A tyrosine on a loop, flanked by an arginine and a nearby lysine, was the most distinctive residue of the site on this target, a thioredoxin family protein from Gammaproteobacteria. Beside it ran a helix carrying glycine, valines and a phenylalanine between two arginines. The binder was a helical minibinder of 70 residues. All structures and outcomes described here were computed, and remain plausible but untested predictions.

Target sequence: MRIVEHLGQIEQTITEHRIVLLYVQAPNCGVCRVFLERVQGMEADFDDVQFIQANIADVPNIAGRFHVLTAPAVLVFLSGKEIYRGARYLKLDEIKEVLQDCQGV

Starting binder sequence: SNLSPEQVAILIEDRIEAQGTYGDRVLEKLVDYMERELPGALAFLRKILRMVQNGASDEEILREFDRALQ

Here is the predicted structure of the unmutated complex.
Amino acid sequence: MRIVEHLGQIEQTITEHRIVLLYVQAPNCGVCRVFLERVQGMEADFDDVQFIQANIADVPNIAGRFHVLTAPAVLVFLSGKEIYRGARYLKLDEIKEVLQDCQGV
Amino acid sequence: SNLSPEQVAILIEDRIEAQGTYGDRVLEKLVDYMERELPGALAFLRKILRMVQNGASDEEILREFDRALQ
Repeated sequence: MRIVEHLGQIEQTITEHRIVLLYVQAPNCGVCRVFLERVQGMEADFDDVQFIQANIADVPNIAGRFHVLTAPAVLVFLSGKEIYRGARYLKLDEIKEVLQDCQGV
Repeated sequence: SNLSPEQVAILIEDRIEAQGTYGDRVLEKLVDYMERELPGALAFLRKILRMVQNGASDEEILREFDRALQ
């Protein structure tokens, strides 16, 4: 899963790709490591989705830009528009359903 | 007065992090458990929190999660 270190990279990705999953994590977050592995496990099943990850420590203005209040967070963008978010205890089946729905449009 | 299952899970995470003695499998089982959204989760998670607070071993905690996830 591609690591982004600047807000501009995130904005460019959202603009350039039809379906984007943004995974936001934070330092000192044990469940972030667990969920990262599980979200990465989806990547091979969704080859038309651009998966990117960012750490708040590396991209400090991401929380303000996307209103991310707790980590980990998943945001899904379709044609540049945020259509889904989940935070902390992520619902993997829900995320898969959202990505599948995006593929069907 | 009552915490949600998610709020108790966060307390468990904070205690595990502060103690630094638990392996990743405890967090993995906590995540697996939370995803199931089982009835009675609050009481079970409070039991887990007390076990962590009292210094229960990884094996003891994993056994409780395994029993609950059956």

At the start, the binder's E6, A9 and E13 (helix 1) and M34 (helix 2) surrounded that tyrosine, Y89. The binder's L27, E28 and V31 lay along the target helix, and its E13, D24, D32 and E37 formed salt bridges with the target's R88, R33, R38 and K91, respectively. Each candidate was made from the current lead, initially this design, and compared with it. All substitutions were in the binder.

E13->I + L27->I came out behind in the prediction. E13 had touched the target's V31 and Y89, hydrogen-bonded to Y89 and paired with R88, while L27 had rested on the target's G30. Isoleucine can make neither polar bond, and it branches closer to the backbone than leucine. The candidate could not be placed reliably, and neither substitution could be singled out.

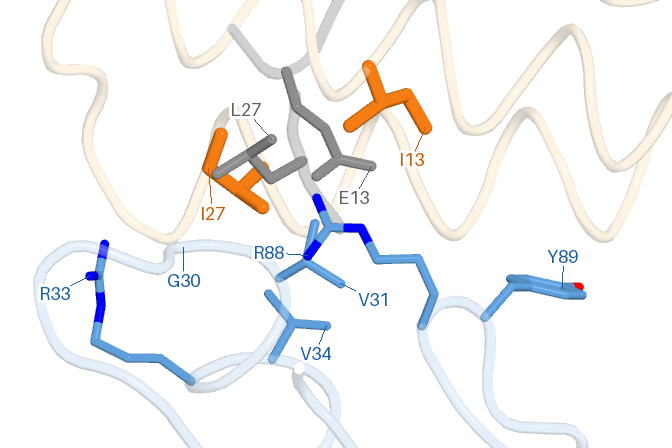
L27->I and E13->I near the target's G30, V31, R88 and Y89, with old side chains in gray, new ones in orange and target residues in blue. The close-ups each come from a single predicted structure, whose polar contacts are dashed; the text counts only contacts that most of the models share.

E13->K + E37->R underperformed in silico. Both glutamates had been paired with positive target residues, E13 with R88 and E37, in a binder loop, with K91. Reversing the charges probably turned attraction into repulsion, although no dependable binding geometry emerged to show it.

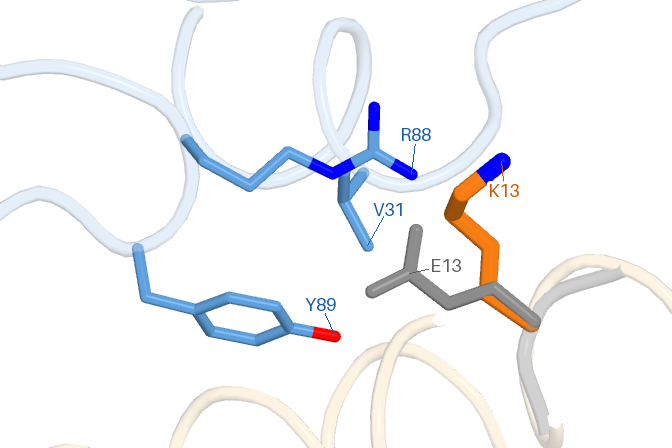
E13->K laid onto the earlier design's pose, beside the target's V31, R88 and Y89.

With A18->E + E28->Q, predicted binding was reduced. A18, in helix 1, had made no lasting contact, while E28 had leaned on the target's V34, near the like charge of the target's E37. Glutamine should have eased that repulsion, yet the candidate's placement was uncertain. The earlier contacts did not explain the setback.

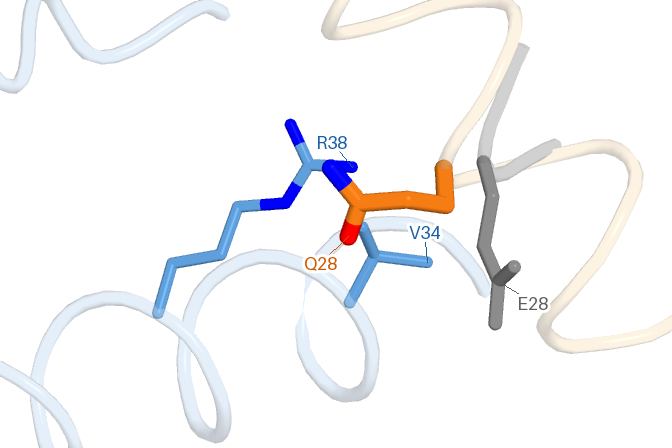
E28->Q laid onto the earlier design's pose, near the target's V34 and R38.

A9->L + E13->Y came out behind in the prediction and had no well-defined position on the target. Both original residues had touched the target's Y89. Two larger side chains may have crowded that ring, and tyrosine also gave up the charge that had paired with R88.

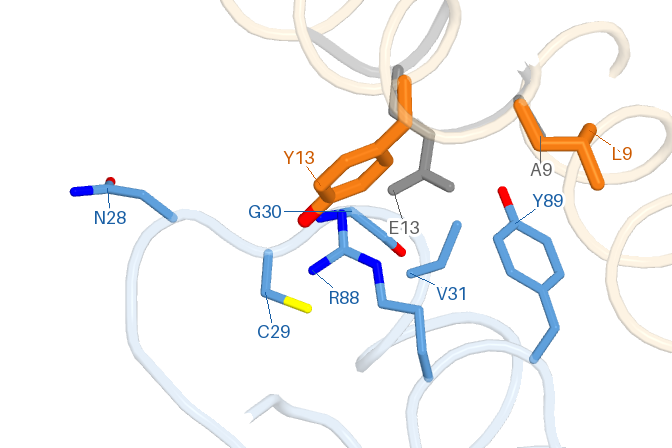
E13->Y and A9->L laid onto the earlier design's pose, with the target's V31, R88 and Y89 among the residues drawn.

S4->T + E28->Q left predicted binding about unchanged. Position 4, in a loop, stayed clear of the target. Q28 kept the contact with the target's V34 and shed the unfavorable charge pairing, to no evident benefit. Glutamine's tolerance here suggested that A18->E had been the liability in the earlier pair.

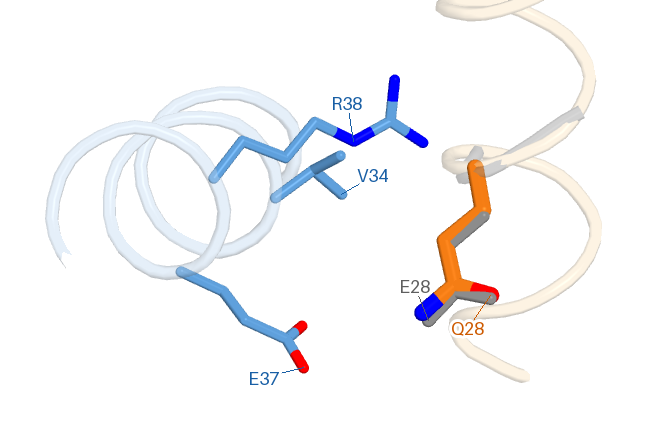
E28->Q beside the target's V34, E37 and R38.

R67->K finished roughly level in silico. It exchanged one positive side chain for another in helix 4, where neither engaged the target. The starting design remained the current lead.

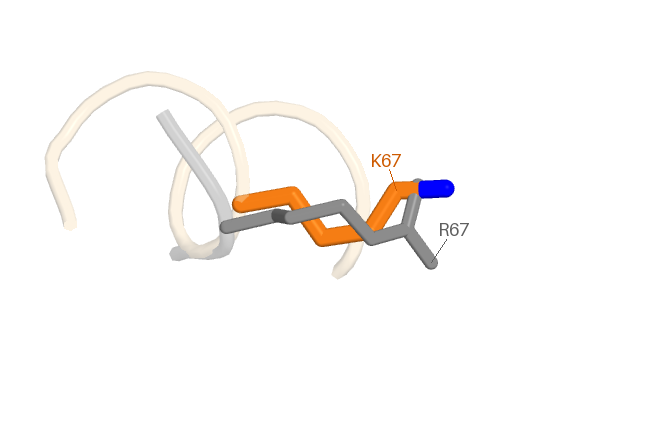
R67->K, with no target residue close enough to be drawn.

D58->E came out ahead in the prediction and became the current lead. Neither residue held any steady contact with the target, so the interface offered no explanation. Glutamate generally suits a helix better than aspartate, and it may have steadied helix 4.

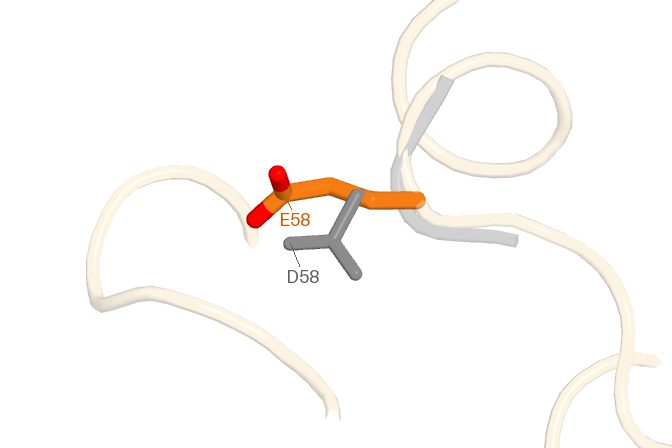
D58->E, with no target residue within drawing range.

E17->R + L30->K sharply reduced predicted binding. E17, in helix 1, had made no persistent contact, and L30, in helix 2, had only grazed the target's Y89. The candidate found no trustworthy pose. Extra positive charge may have been unwelcome at an arginine-rich site, or losing the leucine may have loosened the binder's own packing.

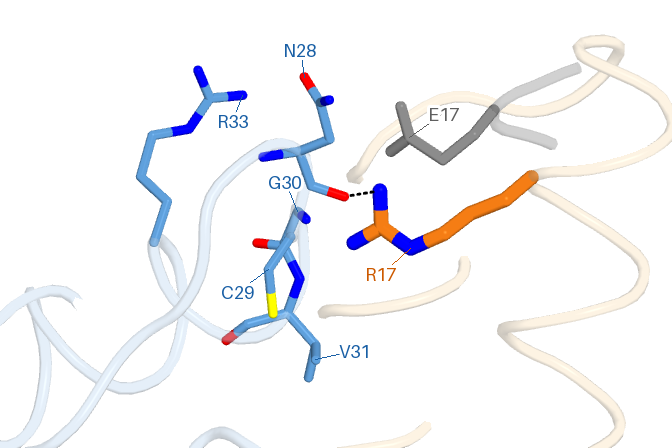
E17->R near the target's N28, C29, G30, V31 and R33.

E28->M underperformed the current lead in silico. Methionine touched the target's V34, as glutamate had, without the repulsion from the target's E37. The contacts therefore did not account for the loss, but removing the charge and adding a hydrophobic side chain was evidently not enough.

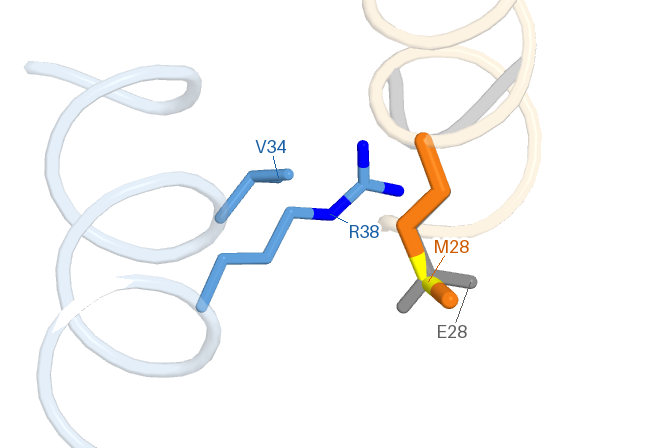
E28->M beside the target's V34 and R38.

D32->Q + E35->I fell far behind in the prediction. In helix 2, D32 had paired with the target's R38, while E35 had hydrogen-bonded to the backbone of the target's L92, despite lying near the negative D93. Glutamine cannot form a salt bridge and an isoleucine side chain cannot hydrogen-bond. Losing both anchors plausibly explained why the candidate had no reliable placement.

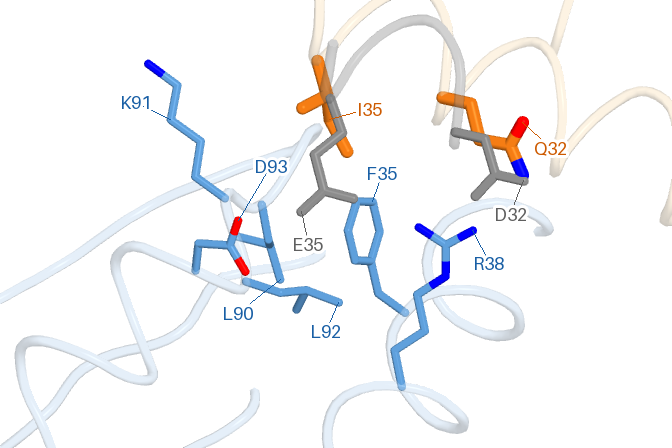
E35->I and D32->Q near the target's F35, R38, L92 and D93.

L27->Y improved predicted binding and was carried forward. Like leucine, the tyrosine rested on the target's G30. Glycine has no side chain and leaves an open patch on a helix, which a flat ring may have covered more fully.

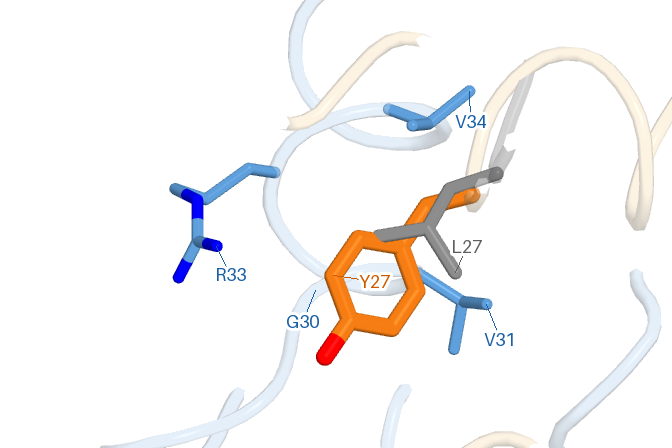
L27->Y beside the target's G30, V31, R33 and V34.

A9->Y + I10->D came out behind in the prediction. In helix 1, Y9 kept alanine's contact with the target's Y89. Where I10 had packed against the target's R88, D10 formed a salt bridge, and it also touched and hydrogen-bonded to Y89. The binder's E35 gained a salt bridge with the target's R38. However, the binder's E13 and M34 both lost their hold on Y89, suggesting that the new contacts had displaced a better arrangement around the ring.

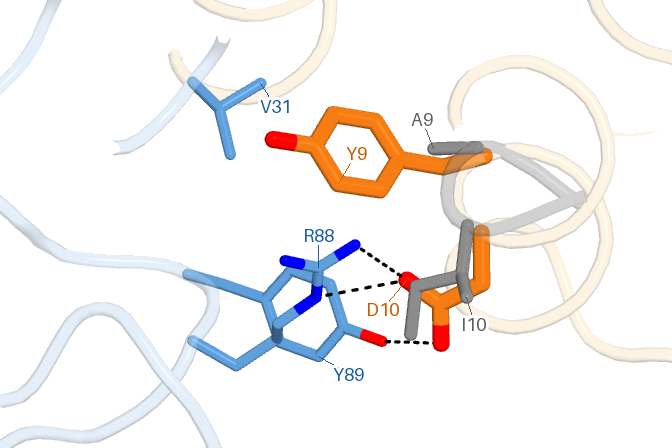
I10->D and A9->Y beside the target's V31, R88 and Y89.

E13->R underperformed by a wide margin in silico. Made alone, it replaced the acidic partner of the target's R88 with a long, positive side chain, and no credible pose remained. As with the earlier lysine, repulsion from R88 was a likely cause, perhaps compounded by crowding beside the target's V31 and Y89.

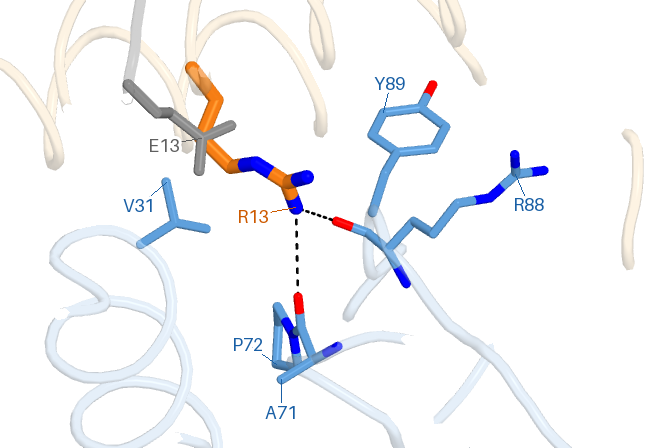
E13->R near the target's V31, A71, P72, R88 and Y89.

Predicted binding was reduced by E17->Y + Y27->W. The binder's E17 had by then come to touch the target's N28, and tyrosine kept that contact while adding a hydrogen bond. W27 covered the target's G30 and reached its V31 as well. These additions did not explain the loss; the larger ring may have fitted less well, or the charge of E17 may have been missed.

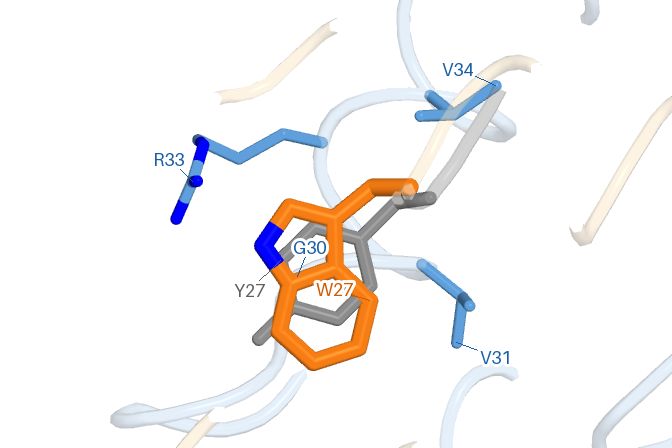
Y27->W beside the target's G30, V31, R33 and V34.

G23->S + E28->V came out far ahead in the prediction and became the current lead. Position 23, in a loop, stayed off the target. V28 kept the contact with the target's V34 and removed the charge near the target's E37. Since glutamine and methionine had done the same without a gain, any benefit from valine probably lay in its short, branched shape. Serine may also have stiffened the loop, and the two contributions could not be separated.

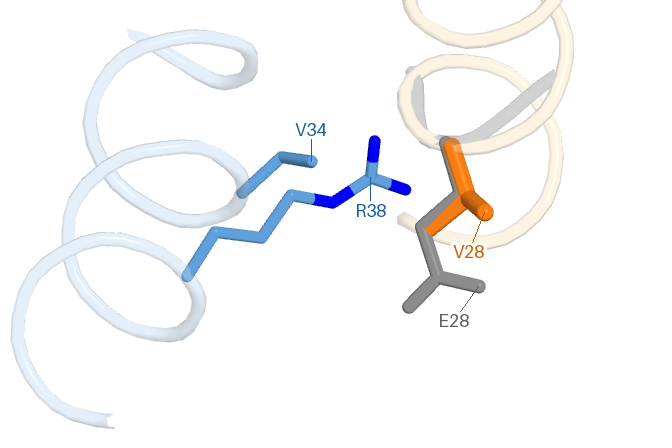
E28->V beside the target's V34 and R38.

R15->Q + L42->P outperformed the current lead in silico and replaced it. Neither position, in helices 1 and 3, engaged the target before or after, so the contacts left the gain unexplained. Removing a positive charge might have suited this basic site, but proline often disrupts helices, and the result gave no general reason to use it.

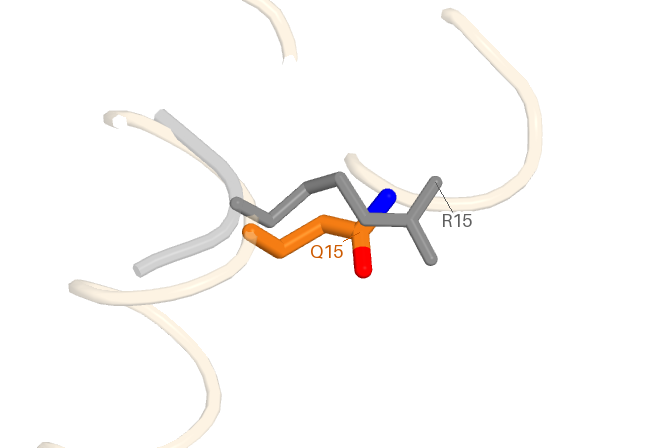
R15->Q, with no target residue near enough to appear.

With D32->S + E37->A, predicted binding was reduced. D32's salt bridge with the target's R38 became a hydrogen bond from serine, and A37 lost the pairing that glutamate had made with the target's K91. The binder's E35 picked up a salt bridge with R38, apparently without making up the difference.

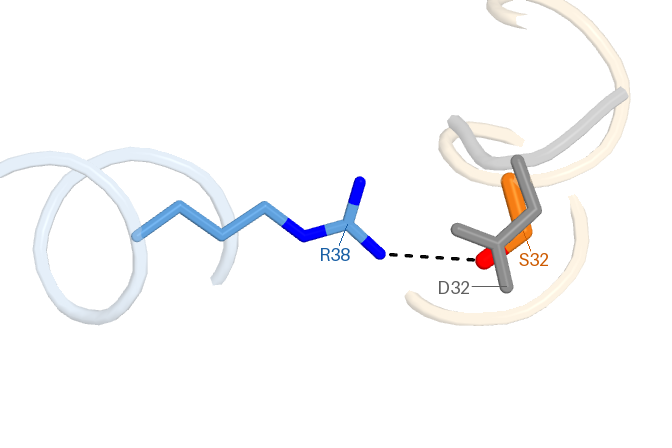
D32->S beside the target's R38.

E13->I + L69->M came out ahead in the prediction and was kept. Position 69, in helix 4, remained away from the target. I13 retained the contact with the target's V31 but gave up those with R88 and Y89. Its neighbors took over: the binder's D14 paired with R88, I10 packed against Y89, and E6 reached K91. Meanwhile the binder's V31 lost touch with the target's V31 and V34.

Isoleucine at 13 had been part of a losing candidate when combined with L27->I in the starting design. Its partner substitution and its background were now both different, so the gain could not be assigned to it alone. The contacts suggested that a hydrophobic residue could serve here when another acid attended to R88.

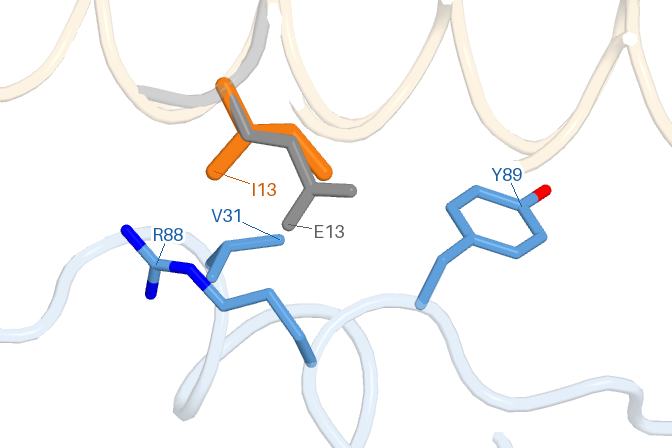
E13->I with the old binder laid onto the new pose, beside the target's V31, R88 and Y89.

This candidate was the best overall, far ahead of the starting design in the prediction and with a confidently modelled interface. It carried E13->I + R15->Q + G23->S + L27->Y + E28->V + L42->P + D58->E + L69->M.

Final binder sequence: SNLSPEQVAILIIDQIEAQGTYSDRVYVKLVDYMERELPGAPAFLRKILRMVQNGASEEEILREFDRAMQ

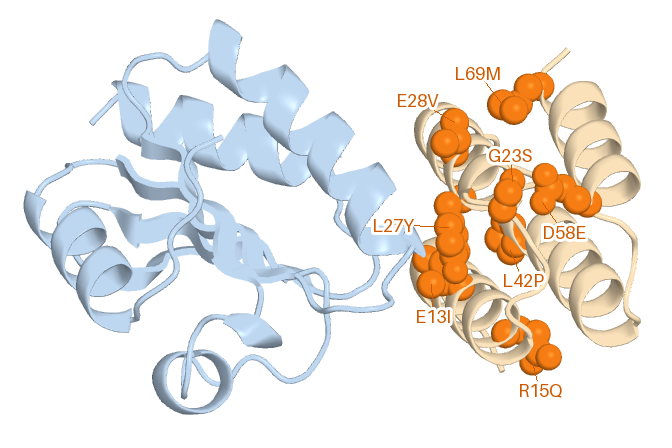
The whole final complex, with the target in pale blue, the binder in pale orange and the side chains that differ from the start as orange spheres.

The predictions favored a binder that enclosed the target's Y89 and laid mostly hydrophobic side chains along the neighboring helix. The binder's E6, A9, I10 and M34 packed around Y89. Its Y27 covered the target's G30, V31 and V34, with tyrosine at this position the one interface gain isolated by a single substitution. Compact, branched residues completed the surface: the binder's I13 on the target's V31, V28 on V34, and V31 on F35 and R38.

Around that core, the predictions favored acids facing the target's arginines: D14 and E17 for R88, D24 for R33 and D32 for R38. The binder's E35 and E37 ended near the target's negative D93, with E35 also touching L92, yet every candidate that replaced either fared worse, always alongside another substitution. Positive charge at binder position 13 and methionine at 28 were the clearest things to avoid. Paired substitutions also cautioned against bulk at 9, tryptophan at 27, arginine or tyrosine at 17, and loss of the acid at 32.